Recognition of a DUF177 domain-containing protein by a minibinder

The target, a DUF177 domain-containing protein from Chromatiales or possibly one domain of it, has the sequence: MLTFPRTAQADPAEIESVFKEELAAMAPDELPLQRGMAHGSVADGERLSAMVIRADIDADHVRIRAGLFFSSVVAGCACHNDPTPMAEEAEYCEASFEIERPGGSTVVRLLD

The starting design is an 84-residue minibinder: SLNRYYVVAAIAKIFREFAEILKEFPMRPKQIFDVFKKRFRSGGLEDVDIDEEELEELAEEMAEKGGNLSEKRIEEYAERIARN

This is the structural model for those sequences.
Amino acid sequence: MLTFPRTAQADPAEIESVFKEELAAMAPDELPLQRGMAHGSVADGERLSAMVIRADIDADHVRIRAGLFFSSVVAGCACHNDPTPMAEEAEYCEASFEIERPGGSTVVRLLD
Amino acid sequence: SLNRYYVVAAIAKIFREFAEILKEFPMRPKQIFDVFKKRFRSGGLEDVDIDEEELEELAEEMAEKGGNLSEKRIEEYAERIARN
Repeated sequence: MLTFPRTAQADPAEIESVFKEELAAMAPDELPLQRGMAHGSVADGERLSAMVIRADIDADHVRIRAGLFFSSVVAGCACHNDPTPMAEEAEYCEASFEIERPGGSTVVRLLD
Repeated sequence: SLNRYYVVAAIAKIFREFAEILKEFPMRPKQIFDVFKKRFRSGGLEDVDIDEEELEELAEEMAEKGGNLSEKRIEEYAERIARN
């Protein structure tokens, strides 16, 4: 169950920074990164950054469109003893977060 | 219609945010360019005429410098990228 309780209760002037903090604290597998991946085989959300593209706030919802920056890796055999690092690819996707107020229950949808 | 000052300021803000991301999350020039193009198609800048050649130059400079561009340099790009 995806929730953003801090964002749901944030003042409008601080909503972007609170959202980014709350998102960064979230376990990456709660986000649809694997479906939003364009380049690699396995999404890696350990380093996740976000831009807030738009935030629309009313009495019942905070609706955020965000750009999500994350990494992916190419799945492959790791049996070679060469210390070659795994290839990482930069990934970017946009998603909407519809956050119910005041409890923070959230629906995330990937955007094209 | 939006005042040019506000358009240039909005673009510069995007560039500053992106520059900060690049300090922790390096990207290749083509990736940076493609992200910028997606970002400018959303968020209220869809009607702004963007100079893609200048955007490509910015993407190359950001990749080379890892996002370490001066505020003056960012503002210069924002002025040039917003055609009109």

The site lies mostly on the target's β-strands, where Met51, Ile53, Phe69, Ala90 and Tyr92 offer a largely nonpolar surface. The binder covers it with Phe18 and Ile21 from its first helix, Phe25 and Met27 from the following loop, and Val35, Lys38 and Arg39 from its second helix. Salt bridges join binder Glu17 to target Lys20 and binder Arg28 to target Glu89. All structures and binding outcomes described here are computed predictions, not measurements.

Each variant is built on, and compared with, the best design so far, called the baseline. Substitutions are always in the binder.

The first variant has alanine in place of Ser42, a second-helix residue that grazes target Ile53, Arg65 and Glu94. It is expected to be a weaker binder and is set aside. Alanine brushes target Ile53, Arg54 and Arg65 but no longer Glu94, suggesting that a polar side chain better suits these charged surroundings.

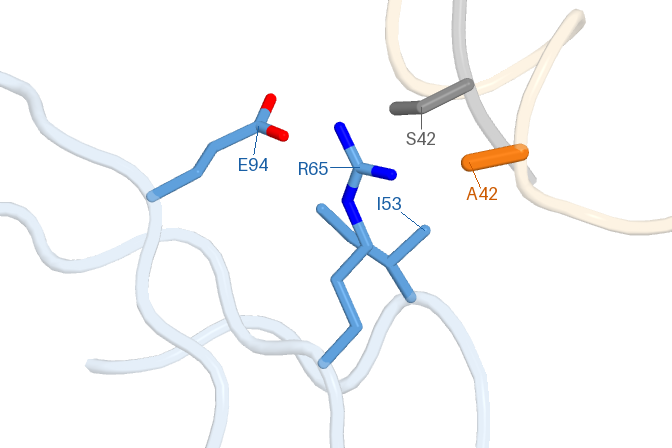
Alanine (orange) in place of binder Ser42 (gray), with target Ile53, Arg65 and Glu94 in blue. The close-ups each come from a single predicted structure, whose polar contacts are dashed; some don't hold up in repeat predictions, and the text doesn't count them.

Threonine in place of Ile21 alters a side chain resting on target Ser49, Met51 and Phe69. Predicted binding is about the same, and the baseline stands. Threonine keeps only the Phe69 contact. Like isoleucine it branches at the β-carbon, and that shape may matter more than reach.

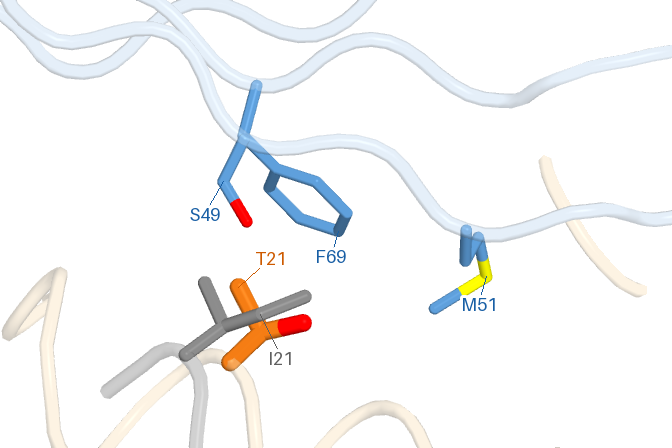
Threonine in place of binder Ile21, with target Ser49, Met51 and Phe69.

Next comes valine in place of Glu17, which pairs with target Lys20 and lies against Met51, close to the like charge of Glu16. A weaker binder is expected, so glutamate stays. Valine retains only the Met51 contact; the lost salt bridge probably outweighs any relief from repulsion.

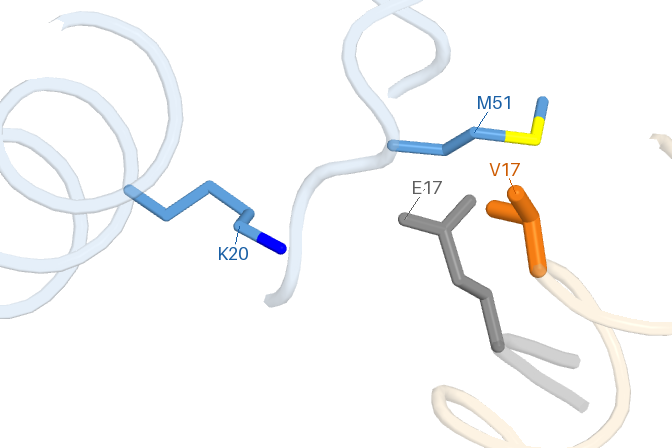
Valine in place of binder Glu17, with target Lys20 and Met51.

Tyrosine in place of Phe18 adds a hydroxyl to a ring seated on target Met51 and Phe69. This variant is expected to bind more weakly and is dropped. Both contacts persist, leaving the result unexplained, although burying a hydroxyl against nonpolar groups may be costly.

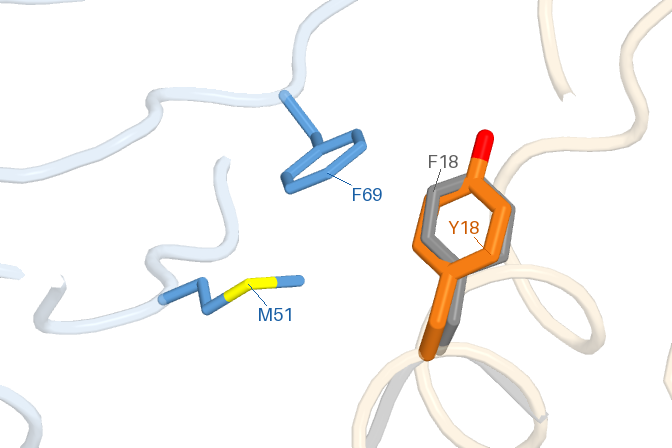
Tyrosine in place of binder Phe18, with target Met51 and Phe69.

In the loop, isoleucine in place of Phe25 removes a ring that lies across target Phe69, Phe70, Ser71 and Ala90. The result is expected to be a stronger binder and becomes the baseline. Isoleucine trades target Ser71 for Arg47 while holding the other contacts. A compact, branched side chain may fit here more comfortably than a broad ring.

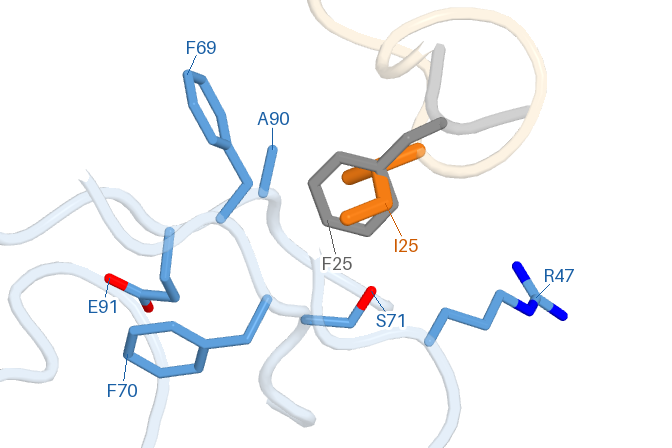
Isoleucine in place of binder Phe25, with target Arg47, Phe69, Phe70, Ser71 and Ala90.

Leucine in place of Ile21 moves the branch point of a side chain that now touches target Ser49 and Phe69. The expectation is a far weaker binder, and isoleucine remains. Leucine touches both residues and target Met51, while a salt bridge between binder Lys13 and target Glu16 disappears. Since threonine is tolerated, losing the β-branch may disturb how the helix sits.

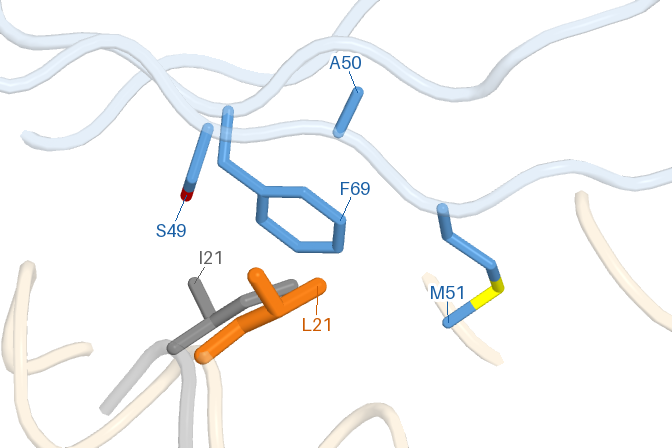
Leucine in place of binder Ile21, with target Ser49, Met51 and Phe69.

Isoleucine in place of Val35 enlarges a residue lying against target Phe69 and Tyr92. Little change in binding is predicted, so valine is kept. The partners are the same, and the extra carbon seems to find room without adding anything useful.

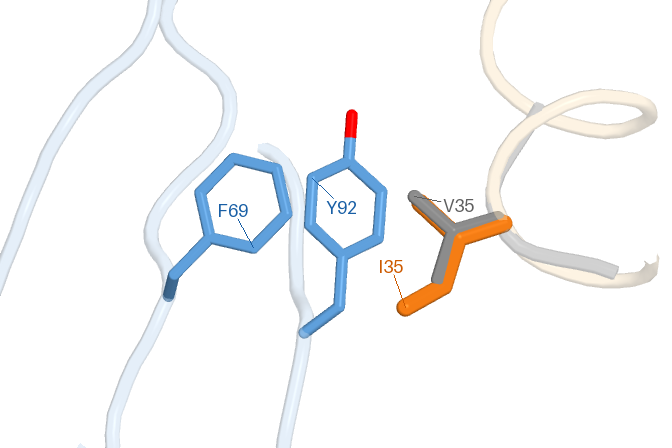
Isoleucine in place of binder Val35, with target Phe69 and Tyr92.

Alanine in place of Gln31 shortens a second-helix side chain that only skims target Glu89 and Ala90. The variant is expected to bind about as well as the baseline, which stands. Alanine has no lasting target contact, while binder Ser42 gains a hydrogen bond to target Glu94. The glutamine appears to contribute little.

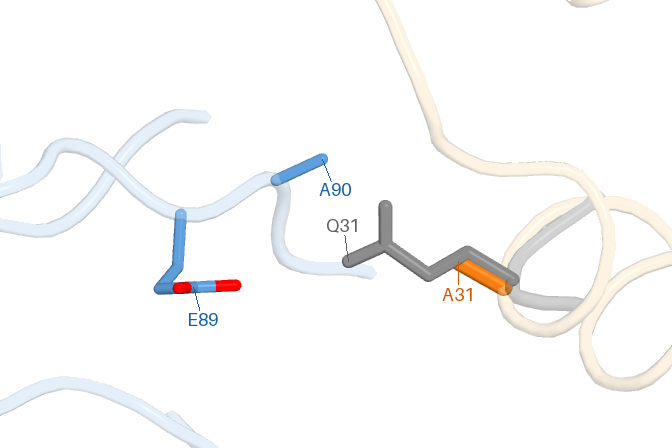
Alanine in place of binder Gln31, with target Glu89 and Ala90.

Lysine in place of Glu24 reverses a charge at the end of the first helix, where the residue makes a backbone hydrogen bond with target Arg47. This is expected to give a stronger binder and is carried forward. Lysine preserves that bond and adds one to target Ser49, and binder Ser42 bonds to target Glu94. The added hydrogen bonds may account for the gain, though their effect cannot be separated from that of the charge.

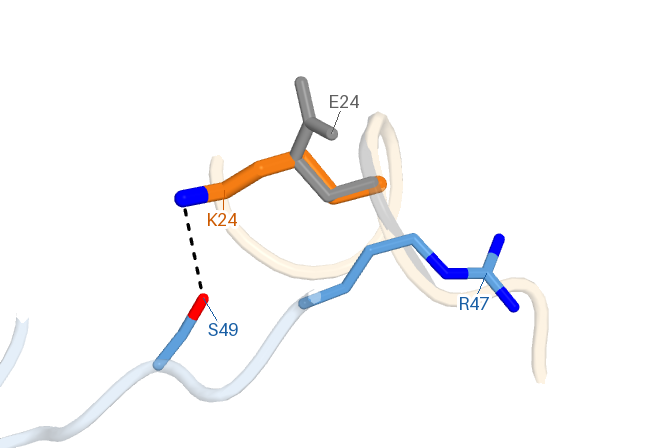
Lysine in place of binder Glu24, with target Arg47 and Ser49.

With Lys24 present, phenylalanine in place of Ile25 restores the original ring where isoleucine meets target Arg47, Phe69, Phe70 and Ala90. A much weaker binder is expected, and the baseline holds. The ring exchanges target Ala90 for Ser71, and binder Ile21 loses contact with target Ser49. Because the ring also reaches target Arg47 here, isoleucine's advantage probably comes from fit rather than from that contact.

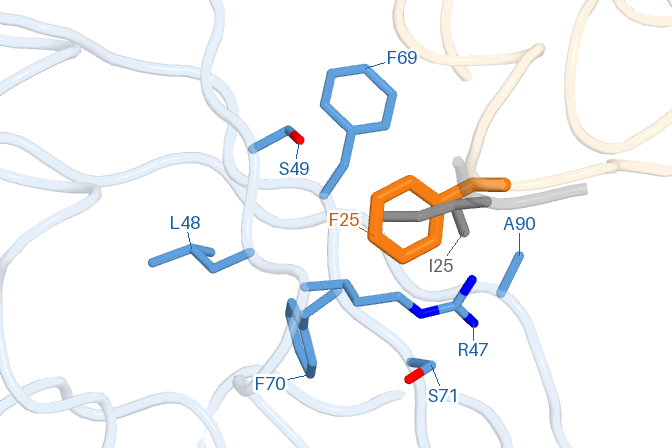
Phenylalanine in place of binder Ile25, with target Arg47, Ser49, Phe69, Phe70, Ser71 and Ala90.

Glutamine in place of Ile21 brings an amide to a position that currently rests on target Ser49, Met51 and Phe69. The variant is expected to be a weaker binder and is not kept. Glutamine hydrogen-bonds to Ser49 and still touches Phe69, but binder Lys24 loses its bond to Ser49, and binder Ile25 and Val35 both part from Phe69. The new bond seems to come at its neighbors' expense, again consistent with a preference for a β-branched residue.

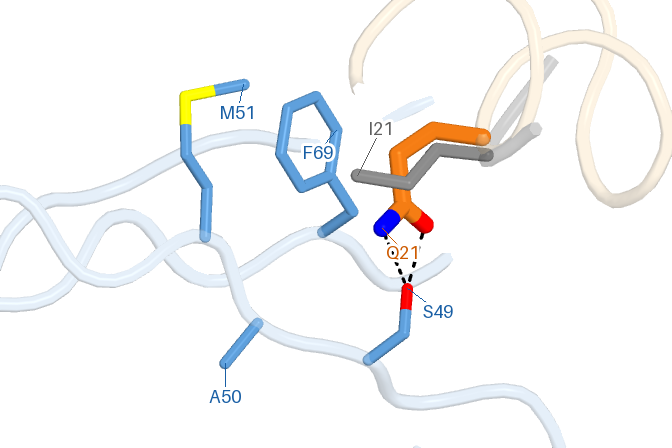
Glutamine in place of binder Ile21, with target Ser49, Met51 and Phe69.

Glutamine in place of Met27 puts a polar group of similar size where methionine leans on target Phe69 and Ala90. Predicted binding is far weaker, so methionine stays. Glutamine makes only glancing contact with target Phe69, Ala90 and Glu91, and the bond from binder Lys24 to target Ser49 is lost. The loop likely needs a nonpolar anchor here.

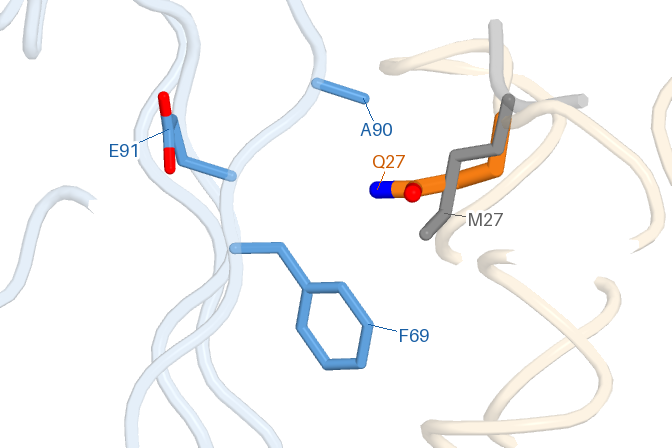
Glutamine in place of binder Met27, with target Phe69, Ala90 and Glu91.

Isoleucine in place of Arg39 replaces a long, charged side chain that lies against target Ile53. Expected to be a stronger binder, this variant becomes the baseline. Isoleucine settles on target Met51 and Tyr92 instead. Binder Ile14 now reaches target Met51 and binder Ser42 meets target Arg65, while binder Lys38 leaves target Glu94. Fuller coverage of the nonpolar surface is the likely benefit.

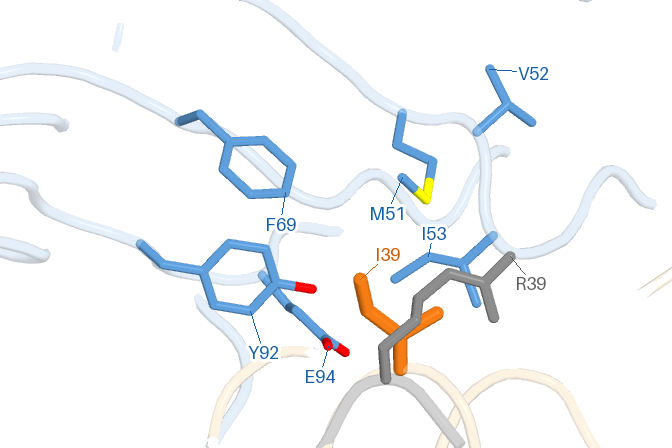
Isoleucine in place of binder Arg39, with target Met51, Ile53 and Tyr92.

Phenylalanine in place of Ile25 now appears alongside Ile39, with the outgoing residue still touching target Arg47, Phe69, Phe70 and Ala90. It is expected to make a weaker binder, and Ile25 is retained. The ring keeps all those partners and adds target Ser71, but binder Ile14 loses target Met51. Accommodating the ring may again shift the first helix.

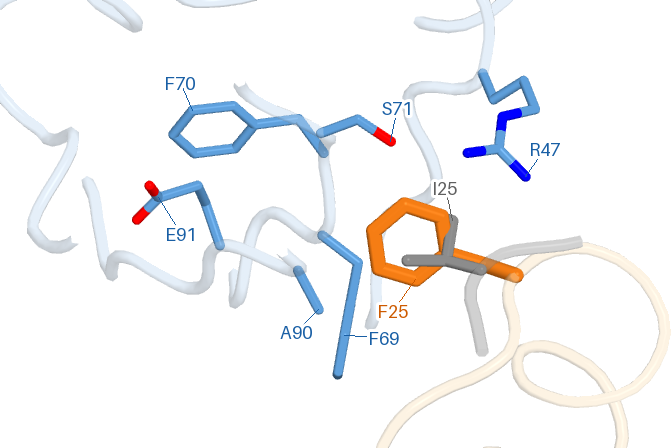
Phenylalanine in place of binder Ile25, with target Arg47, Phe69, Phe70, Ser71 and Ala90.

Arginine in place of Ser42 lengthens a residue that now touches target Arg65 and hydrogen-bonds to Glu94. A comparable binder is expected, and serine stays. Arginine lies along target Ile53, Arg65, Glu94 and Leu111, forms a salt bridge with Glu94 and bonds to the backbone of Asp112. The cost of ordering and desolvating it may cancel these gains. Unlike alanine, both serine and arginine can give Glu94 a polar partner.

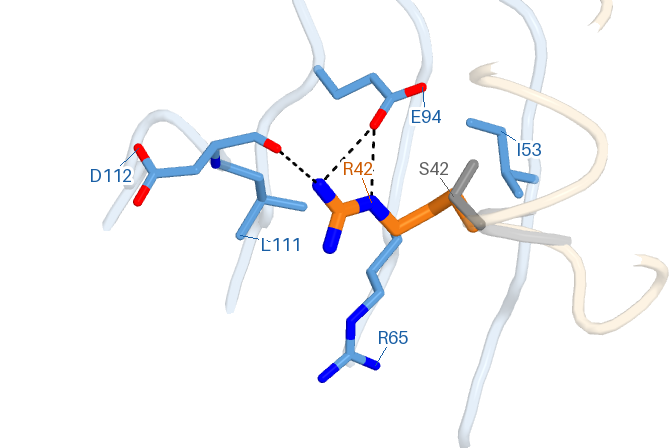
Arginine in place of binder Ser42, with target Ile53, Arg65, Glu94, Leu111 and Asp112.

Phenylalanine in place of Gln31 removes an amide that, in this baseline, hydrogen-bonds to the backbone of target Ala90. Expected binding is essentially unchanged, and glutamine remains. The ring rests on target Ala90, Glu91 and Tyr92. With alanine also tolerated, this position seems to have little influence.

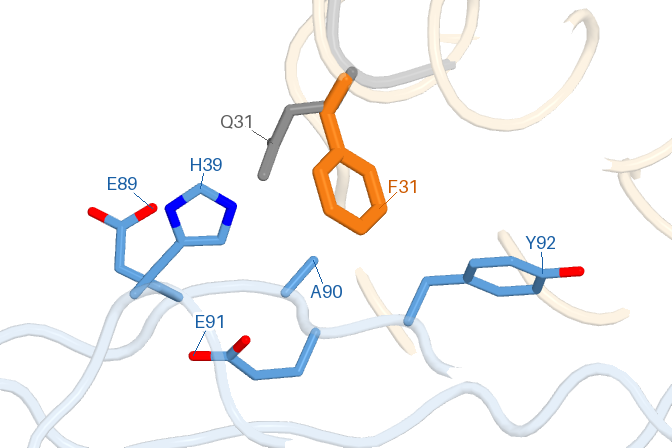
Phenylalanine in place of binder Gln31, with target Ala90, Glu91 and Tyr92.

The best design overall has lysine in place of Glu24, isoleucine in place of Phe25 and isoleucine in place of Arg39. Its interface is predicted with confidence, and it is expected to be a far stronger binder than the starting design. Its sequence is: SLNRYYVVAAIAKIFREFAEILKKIPMRPKQIFDVFKKIFRSGGLEDVDIDEEELEELAEEMAEKGGNLSEKRIEEYAERIARN

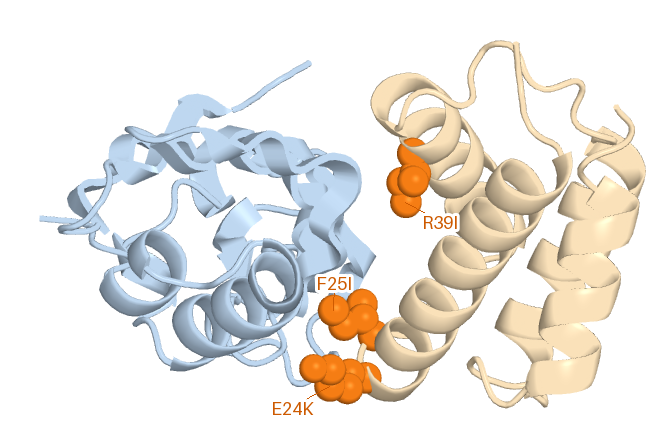
The final complex, with the target in pale blue, the binder in pale orange and the substituted side chains as orange spheres.

The predictions favor a binder that covers target Met51, Phe69, Ala90 and Tyr92 with well-fitted nonpolar side chains: phenylalanine at binder position 18, isoleucine at 25 and 39, methionine at 27, and valine or isoleucine at 35. Position 21 does best with a β-branched residue, either isoleucine or threonine. Around this core, they favor binder Glu17 opposite target Lys20, binder Lys24 near target Ser49, and serine or arginine at 42 facing target Glu94, while position 31 is permissive. They disfavor added polarity at 18 and 27, leucine or glutamine at 21, phenylalanine at 25, and small nonpolar replacements at 17 and 42. Extra contacts alone do not ensure stronger predicted binding, especially when other binder residues lose theirs.